Client: Which surface of the target does this binder cover?

Consultant: A largely helical face of Imm3, an immunity protein from Clostridium, where many acidic side chains lie among hydrophobic ones. The 91-residue minibinder lays two helices across it. All structures and outcomes here are computed, so read each binding effect as a prediction rather than a measurement.

Client: Here is the target: MDIDGGVIMDINEINELIENINEAYNEFLEKNRGERYAIARLFEEFDTYNNGDLVEDIIVNMTIGELIIKQDSVFKGNLECIKKSLQRYENAKEELKKGITEQELDKIVFRVTKVLNMLDKMNVDTNPKC

And the starting binder: GIPFEDRRNRRLYASAQVIEFKYLLAARLSRSGSPRLRRYARERLREAIREIEEVIEELRRRGGEEARRVLAYAEDLYRKMRRLDEEMRRQ

The two are predicted to dock like this:
């Protein structure tokens, strides 16, 4: 019996997804230079990101969270949904484990935890609907 | 920059720009060697196509030159997205 039943992302797929999110974001920034409203709308859209695949959602929300932090952003509105998505990480650890080594898992755990800690330091008091 | 006079047109334009991000990501992932990432890309693209269709329908109900400019942008994006969806169907 195939114990993997369904295929989850391995580390190469995870890194590829992260890279492509960053590159699509850079292209978006170039097309929308000086349009802070469009940038704020992009982060607002990913504030409620949930496509039904727990691992992919966590990777997307981790990467978006890193981009928000990296922008030194004053966007403090609706980050609660990103935080909630990343907090579901505990349920995903066993699924992530199936496609990667323990060392690779530890690196992902570190990144998720770092994003959660940084987002907690940013003020997100508006309590938007998730 | 050049301001929009109508707040709703401005919001519709920003929505289309966010949808373009989804298109850009899907286009990049469509070239992945990973069937999982290609499937993910196509699913997200199909959702984005439904989103831009709603933006287009609302813009068509509005009048004025400003709404027509936003509509032209949204329709061009929609054509690109439909083309990508068809290309991915053949994978």
């Amino acid at each position: 019996m195939d114990i993997d039943g369904g295929v989850i992302m391995d580390i190469n797929e995870i890194n590829e997804l992260i890279e492509n999110i960053n590159e699509a974001y850079n292209e978006f920034l170039e097309k929308n230079r000086g349009e802070r409203y469009a940038i704020a709308r992009l982060f607002e859209e990913f504030d409620t990101y949930n496509n039904g695949d727990l691992v992919e959602d966590i990777i997307v929300n981790m990467t978006i969270g890193e981009l928000i932090i990296k922008q030194d952003s004053v966007f403090k509105g609706n980050l609660e949904c990103i935080k909630k998505s990343l907090q579901r990480y505990e349920n995903a650890k066993e699924e992530l484990k199936k496609g990667i080594t323990e060392q690779e898992l530890d690196k992902i755990v570190f990144r998720v935890t770092k994003v959660l800690n940084m987002l907690d330091k940013m003020n997100v008091d508006t309590n938007p609907k998730c | 920059g050049i301001p929009f006079e109508d707040r709703r047109n401005r919001r519709l334009y920003a929505s289309a720009q966010v949808i373009e991000f989804k298109y850009l990501l899907a286009a990049r992932l469509s070239r992945s060697g990973s069937p999982r990432l290609r499937r993910y890309a196509r699913e997200r693209l199909r959702e984005a196509i439904r989103e831009i269709e709603e933006v287009i329908e609302e813009l068509r109900r509005r009048g004025g030159e400003e709404a027509r400019r936003v509509l032209a942008y949204a329709e061009d994006l929609y054509r690109k997205m439909r083309r990508l969806d068809e290309e991915m169907r053949r994978q």

The first round makes the binder mutations Val18Ala, Lys22Phe, Glu43Ile and Glu51Arg. Val18 touches target Arg41, Leu42 and Glu45. Binder Lys22 forms a salt bridge with that glutamate, Glu51 sits near it, and Glu43 has no steady partner. What's the predicted outcome?

Consultant: An improvement, so this becomes the parent sequence, the one further mutations build on. Ala18 keeps the same neighbors, Phe22 meets target Leu42, Glu45 and Phe46, and Ile43 reaches target Leu54. Arg51 pairs with target Glu45 and rests against Tyr49, though near Arg41. Added hydrophobic contact and a repulsion turned into attraction may both help, but no single mutation can be credited.

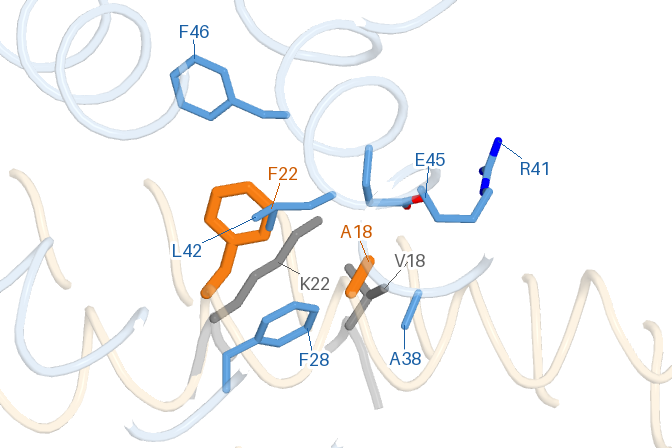
Val18Ala and Lys22Phe near target Arg41, Leu42, Glu45 and Phe46, with old side chains gray, new ones orange and target residues blue. The close-ups each come from a single predicted structure, whose polar contacts are dashed; the text counts only contacts that most of the models share.

Client: Binder Ser32, in the loop between the helices, hydrogen-bonds to target Glu16. How should Ser32Val rank against the parent sequence?

Consultant: Level in the predictions, so the serine stays. Valine still touches Glu16, suggesting that the hydrogen bond is dispensable.

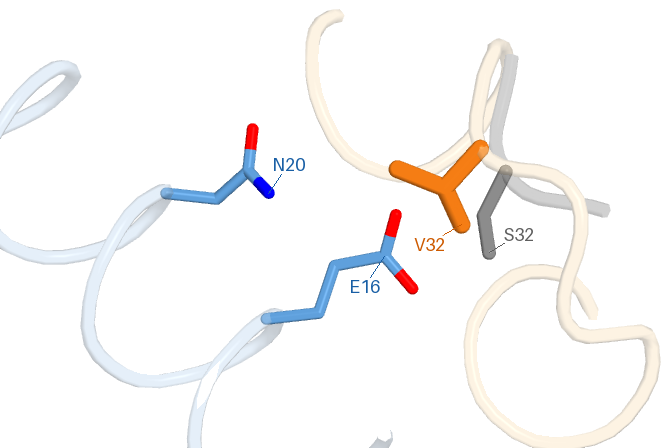
Ser32Val beside target Glu16 and Asn20.

Client: Arg51, on the binder's second helix, contacts target Glu45 and Tyr49. How would a binder carrying Arg51Ile fare?

Consultant: Likely worse than the parent sequence. Isoleucine finds no lasting contact, and losing the salt bridge and the packing against the tyrosine probably explains the drop.

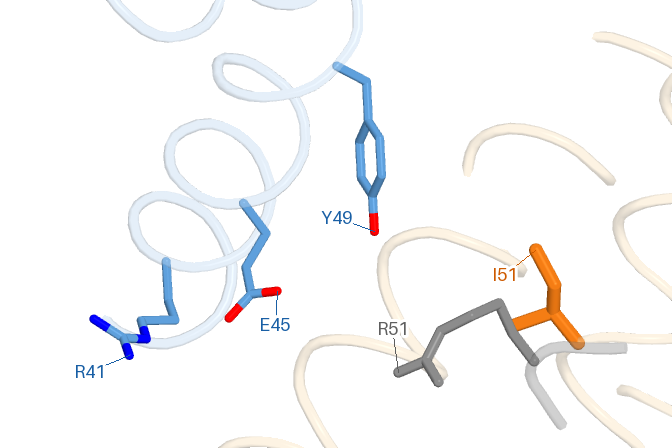
Arg51Ile with target Arg41, Glu45 and Tyr49.

Client: Next come Gly1Thr, Gln17Arg, Ser32His and Arg44Leu. Gly1 grazes target Glu35, Gln17 hydrogen-bonds to target Asn32 and Glu35, and Ser32 to Glu16. Binder Arg44 touches target Phe46 and pairs with Asp57. Is this set likely to harm binding?

Consultant: Yes, severely, by prediction. The binder no longer has a reliable placement. Disrupted polar contacts at binder positions 17 and 44 could be responsible, but the effects can't be separated.

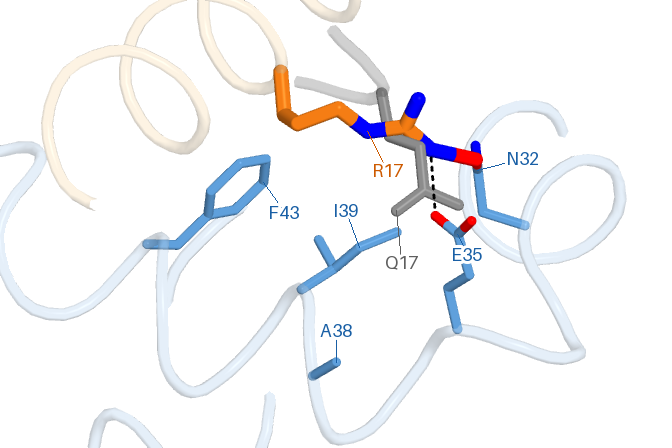
Gln17Arg among target Asn32, Glu35 and Ala38.

Client: Consider Phe21Trp, Leu24Glu, Arg36Met and Arg51Ile. Phe21 nestles among target Ala24, Tyr25, Phe28, Leu42 and Ile64. Binder Leu24 touches target Glu27 and Phe28, and the arginines pair with target Glu56 and Glu45. Do these make a weaker binder?

Consultant: Yes, predicted to be far weaker, with no trustworthy bound arrangement. Arg51Ile already hurts alone; tryptophan may also crowd the pocket, and glutamate may repel target Glu27.

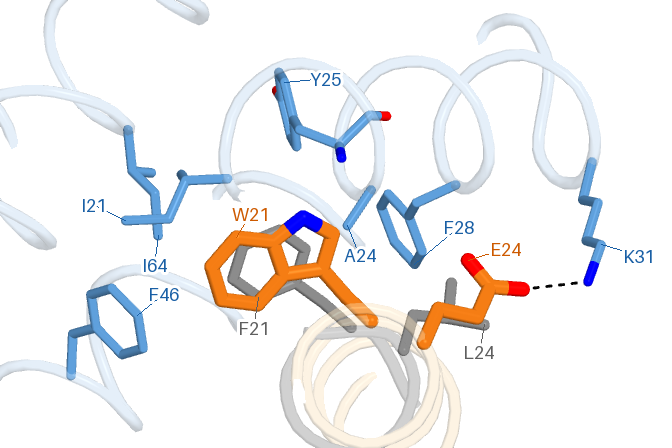
Phe21Trp and Leu24Glu near target Ala24, Tyr25, Phe28 and Ile64.

Client: Take Gln17Glu, Phe21His, Arg36Thr and Arg44Gln. In order, the old residues engage the target's Asn32 and Glu35, its hydrophobic pocket, Glu56 and Asp57. Frankly, is that bad news?

Consultant: Yes, predicted binding suffers greatly, and where the binder sits becomes uncertain. Removing positive charges and adding a negative one plausibly suits this acidic surface poorly, as does a more polar ring in the pocket.

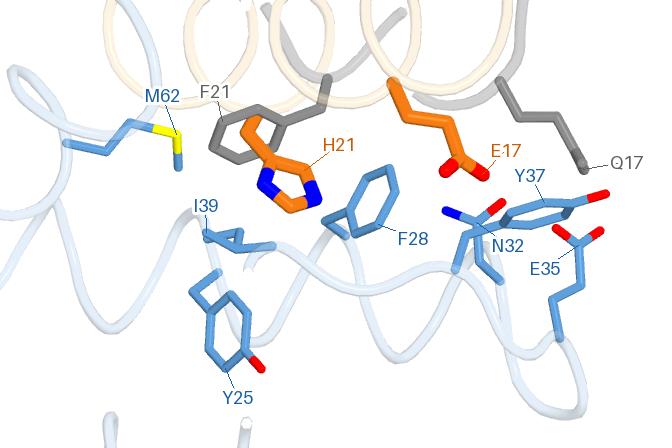
Phe21His and Gln17Glu with target Tyr25, Phe28, Asn32 and Glu35.

Client: Binder Ser15 hydrogen-bonds to target Arg41, and binder Arg28 pairs with target Glu23 and Glu27, while Arg36 and Arg51 have their own glutamate partners. What's the outcome of Ser15Tyr, Arg28Tyr, Arg36His and Arg51Thr?

Consultant: A large predicted reduction. There is no dependable complex to read contacts from, though giving up several salt bridges together is a plausible cause.

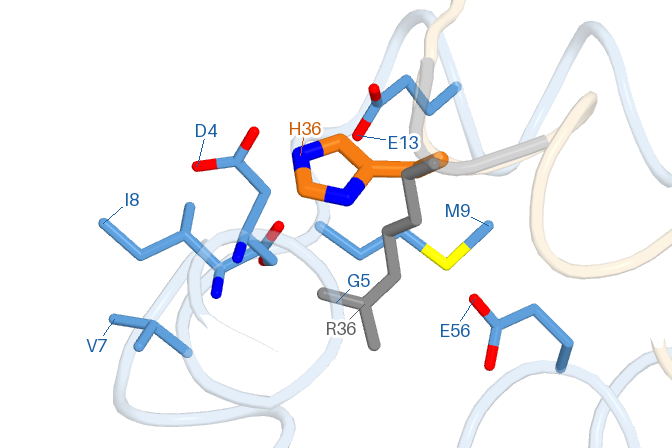
Arg36His, with the variant laid onto the earlier design's pose, near target Met9, Glu13 and Glu56.

Client: Besides those salt bridges, Arg28 on the binder's first helix touches target Asn20 and Ala24. Where does Arg28His rank?

Consultant: Level with the parent sequence, as computed, and it isn't adopted. Histidine keeps those neighbors and hydrogen-bonds to target Glu23 and Glu27, so hydrogen bonds can apparently stand in for the charge pairs.

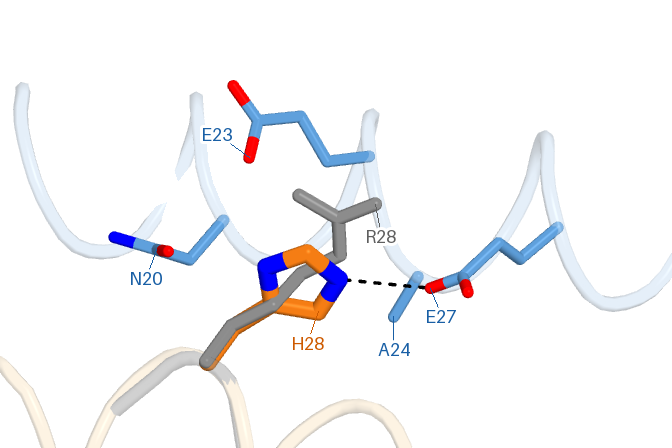
Arg28His with target Asn20, Glu23, Ala24 and Glu27.

Client: Suppose the binder carries Gln17Val, Ala18Leu, Phe21Tyr and Leu37Lys. Gln17 bonds to the target's loop, Ala18 lies against target Arg41, Leu42 and Glu45, Phe21 fills the pocket, and Leu37 touches target Glu16. How does it fare?

Consultant: Likely far worse, with no convincing fit to the target. Valine's side chain cannot hydrogen-bond, and tyrosine may bury a hydroxyl unfavorably, but neither change is isolated.

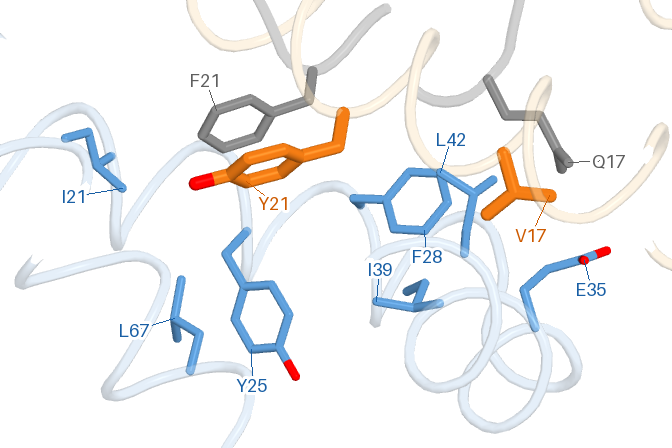
Phe21Tyr and Gln17Val near target Tyr25, Phe28, Glu35 and Leu42.

Client: Tyr40, on the binder's second helix, lies against target Leu54, Glu56 and Val60 and hydrogen-bonds to Asp57. Is Tyr40Met likely to be harmful?

Consultant: Yes, harm is predicted. Methionine touches target Leu17 and Glu56 but loses the other partners, and binder Ile43 slips off target Leu54. The ring and its hydroxyl seem to fit this patch better than a flexible chain.

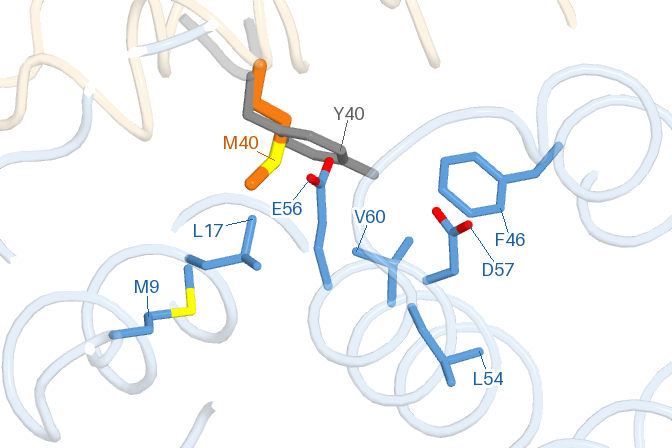
Tyr40Met among target Leu17, Leu54, Glu56, Asp57 and Val60.

Client: Arg36, on the same helix, touches target Gly5, Met9 and Glu13 and pairs with Glu56. Does Arg36Leu weaken the binder?

Consultant: No, modelled binding is about unchanged, and the parent sequence stays. Leucine rests against target Val7, Met9 and Glu56, perhaps making up for the salt bridge with nonpolar contact.

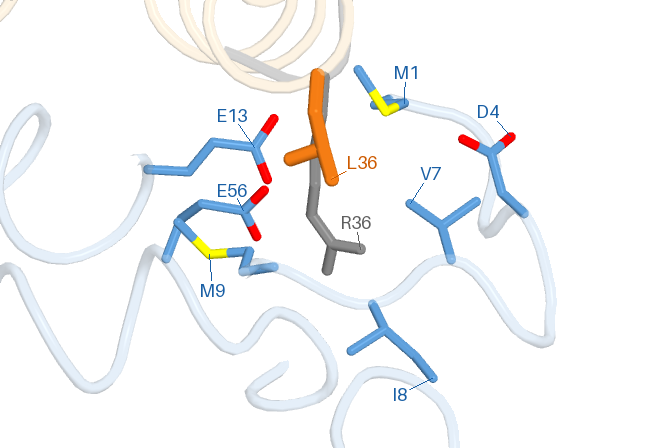
Arg36Leu beside target Val7, Met9, Glu13 and Glu56.

Client: Back to binder Arg28, paired with target Glu23 and Glu27. Plainly put, is Arg28Glu bad news?

Consultant: Yes, expected binding falls sharply, and no credible docking remains. Since histidine is tolerated, the likely problem is repulsion from those glutamates more than the loss of arginine.

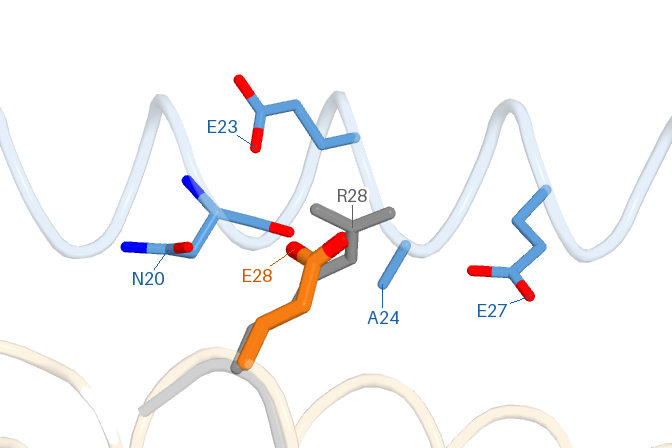
Arg28Glu, with the variant laid onto the earlier design's pose, near target Glu23 and Glu27.

Client: What comes of Arg10Glu, Leu37Tyr, Arg44Val and Arg50Pro? On the target, Arg10 touches Tyr37, Leu37 touches Glu16, Arg44 engages Phe46 and Asp57, and Arg50 only brushes Tyr49.

Consultant: A large reduction in predicted binding. The binder's new tyrosine gains neighbors, including target Met9 and Leu17, and bonds to the backbone of Glu13. However, the other new residues make no steady contact, and binder Ser34 loses target Glu13. Those losses, and perhaps proline disturbing the helix, may outweigh the gain.

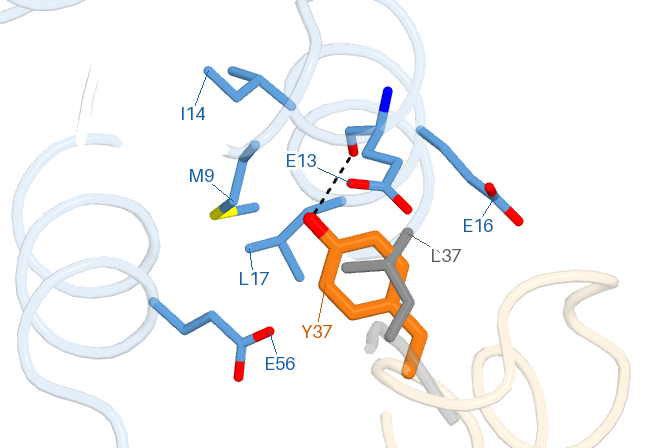
Leu37Tyr among target Met9, Glu13, Glu16 and Leu17.

Client: How does Tyr40Glu rank, given the tyrosine's contacts with target Leu54, Glu56, Asp57 and Val60?

Consultant: Below the parent sequence in the predictions. Glutamate keeps only target Glu56, a like charge. As methionine also falls short, losing the tyrosine's fit probably matters apart from any repulsion.

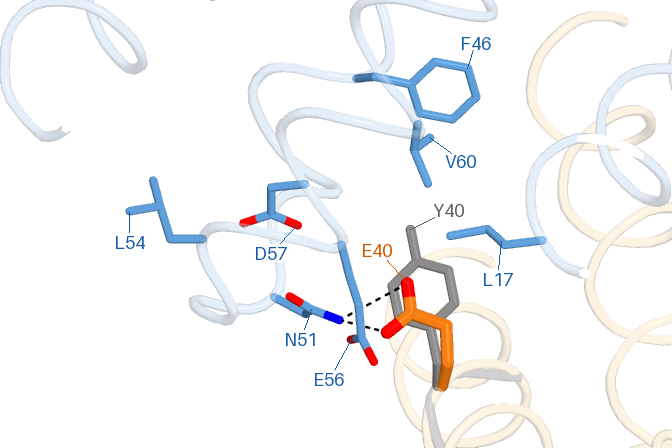
Tyr40Glu with target Leu54, Glu56, Asp57 and Val60.

Client: And were the binder to carry Arg36Asn, replacing the arginine that pairs with target Glu56 and touches Gly5, Met9 and Glu13?

Consultant: It is predicted to fare better, and becomes the parent sequence. Asparagine touches target Val7 and hydrogen-bonds to Glu13 and the backbone of Ile8. With leucine merely level, these well-placed hydrogen bonds look like the source of the gain.

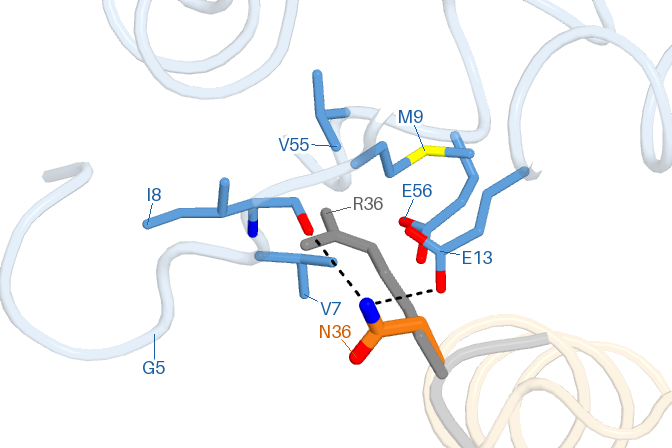
Arg36Asn near target Val7, Ile8, Glu13 and Glu56.

Client: Ile2, in the binder's opening loop, has no stable contact with the target. Is Ile2Met likely to hurt?

Consultant: No, it's predicted to be neutral and isn't kept. Methionine makes no stable contact either. Contacts appear elsewhere, including a bond from the backbone of binder Ala48 to target Tyr49, without evident benefit.

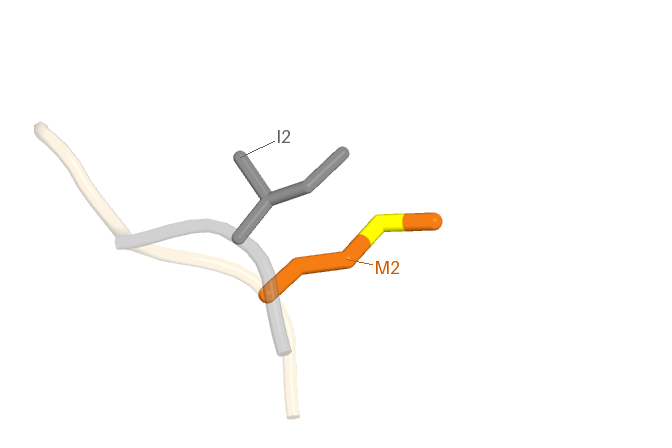
Ile2Met, with the old binder laid onto the new pose and no target residue close enough to draw.

Client: Glu20, on the binder's first helix, forms a salt bridge with target Lys31. Does Glu20Met make binding weaker?

Consultant: No, computed binding is about the same, so the glutamate stays. Methionine lies against the lysine, which suggests that packing can replace this charge pair.

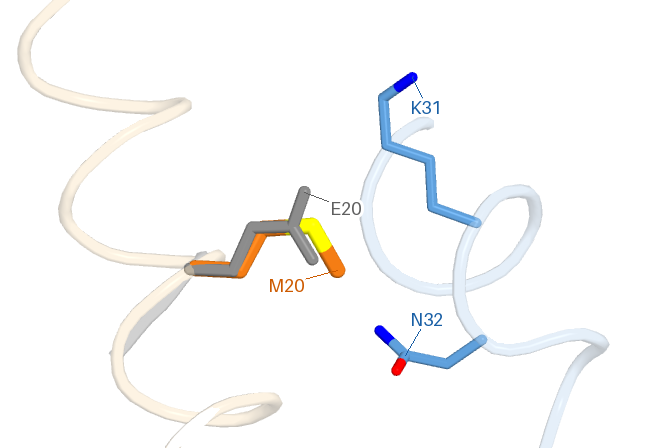
Glu20Met beside target Lys31 and Asn32.

Client: This round has Arg7Glu, Ala14His, Ala18Phe and Phe22Met. Arg7 has no regular partner. On the target, Ala14 touches Arg41, Ala18 touches Arg41, Leu42 and Glu45, and Phe22 touches Phe46. Honestly, is it bad news?

Consultant: Yes, predicted binding suffers. His14 hydrogen-bonds to target Arg41, Phe18 reaches target Phe46 and Tyr49, and Met22 moves to that tyrosine. These contacts don't readily explain the decline.

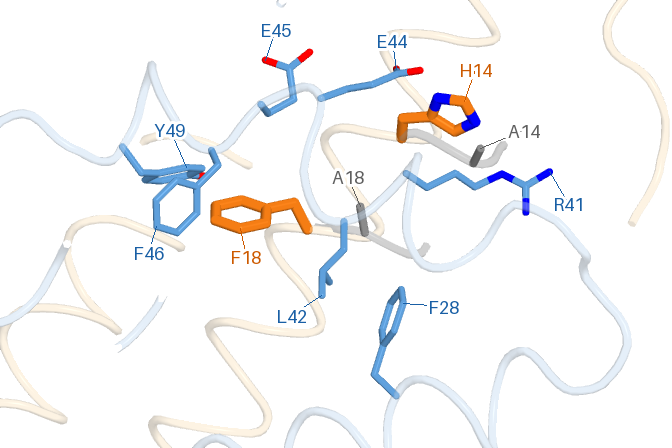
Ala18Phe and Ala14His near target Arg41, Leu42, Phe46 and Tyr49.

Client: What's the outcome of Ile19Met, Phe21Gly, Ser34His and Leu37Tyr? Ile19 touches target Glu45, Phe21 occupies the pocket, Ser34 hydrogen-bonds to target Glu13, and Leu37 meets target Glu16 and Leu17.

Consultant: A large predicted reduction, leaving the binder without a settled position. Glycine would empty the pocket and could loosen the helix, though the other mutations may contribute.

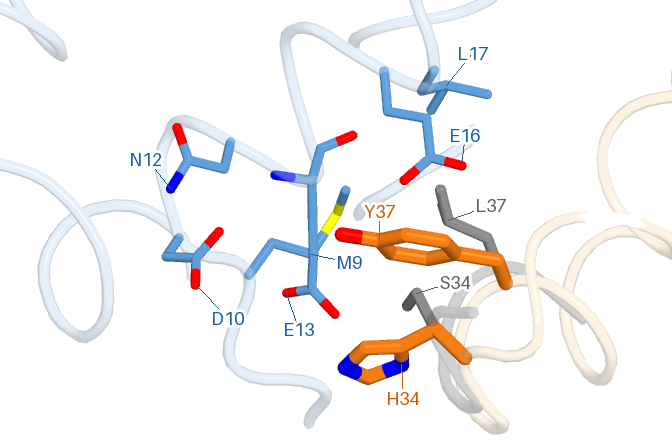
Leu37Tyr and Ser34His, with the variant laid onto the earlier design's pose, near target Glu13, Glu16 and Leu17.

Client: Which design comes out best overall?

Consultant: The one carrying Val18Ala, Lys22Phe, Arg36Asn, Glu43Ile and Glu51Arg. It has a confidently modelled interface and is predicted to bind far better than the starting design.

Its sequence is: GIPFEDRRNRRLYASAQAIEFFYLLAARLSRSGSPNLRRYARIRLREAIRRIEEVIEELRRRGGEEARRVLAYAEDLYRKMRRLDEEMRRQ

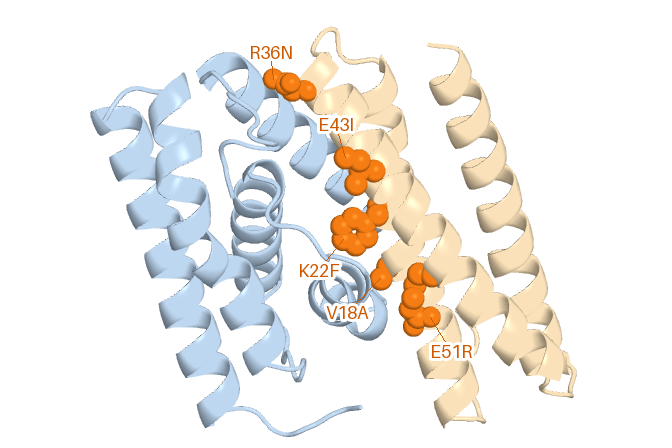
The whole final complex, with the target pale blue, the binder pale orange and side chains that differ from the start as orange spheres.

Client: So what does this target want from a binder?

Consultant: The predictions favor a hydrophobic center bordered by partners for the target's acids. On the binder's first helix, Phe21 fills the pocket by target Tyr25 and Phe28, flanked by binder Ala18, Phe22, Leu24 and Leu25, while Gln17 supplies hydrogen bonds. The case for these rests on modelled contacts and grouped mutations.

Single mutations give firmer guidance. They favor arginine or histidine at binder position 28, facing target Glu23 and Glu27, and a hydrogen-bonding asparagine at 36. Position 40 does best with tyrosine, which both packs and bonds to target Asp57, and 51 with arginine, reaching target Glu45. Binder positions 2, 20 and 32 tolerate the single replacements tried.

The predictions argue against acidic side chains at 28 or 40, giving up Tyr40 or Arg51, and changing several anchoring residues at once, especially Phe21 or the arginines that face the target's acids.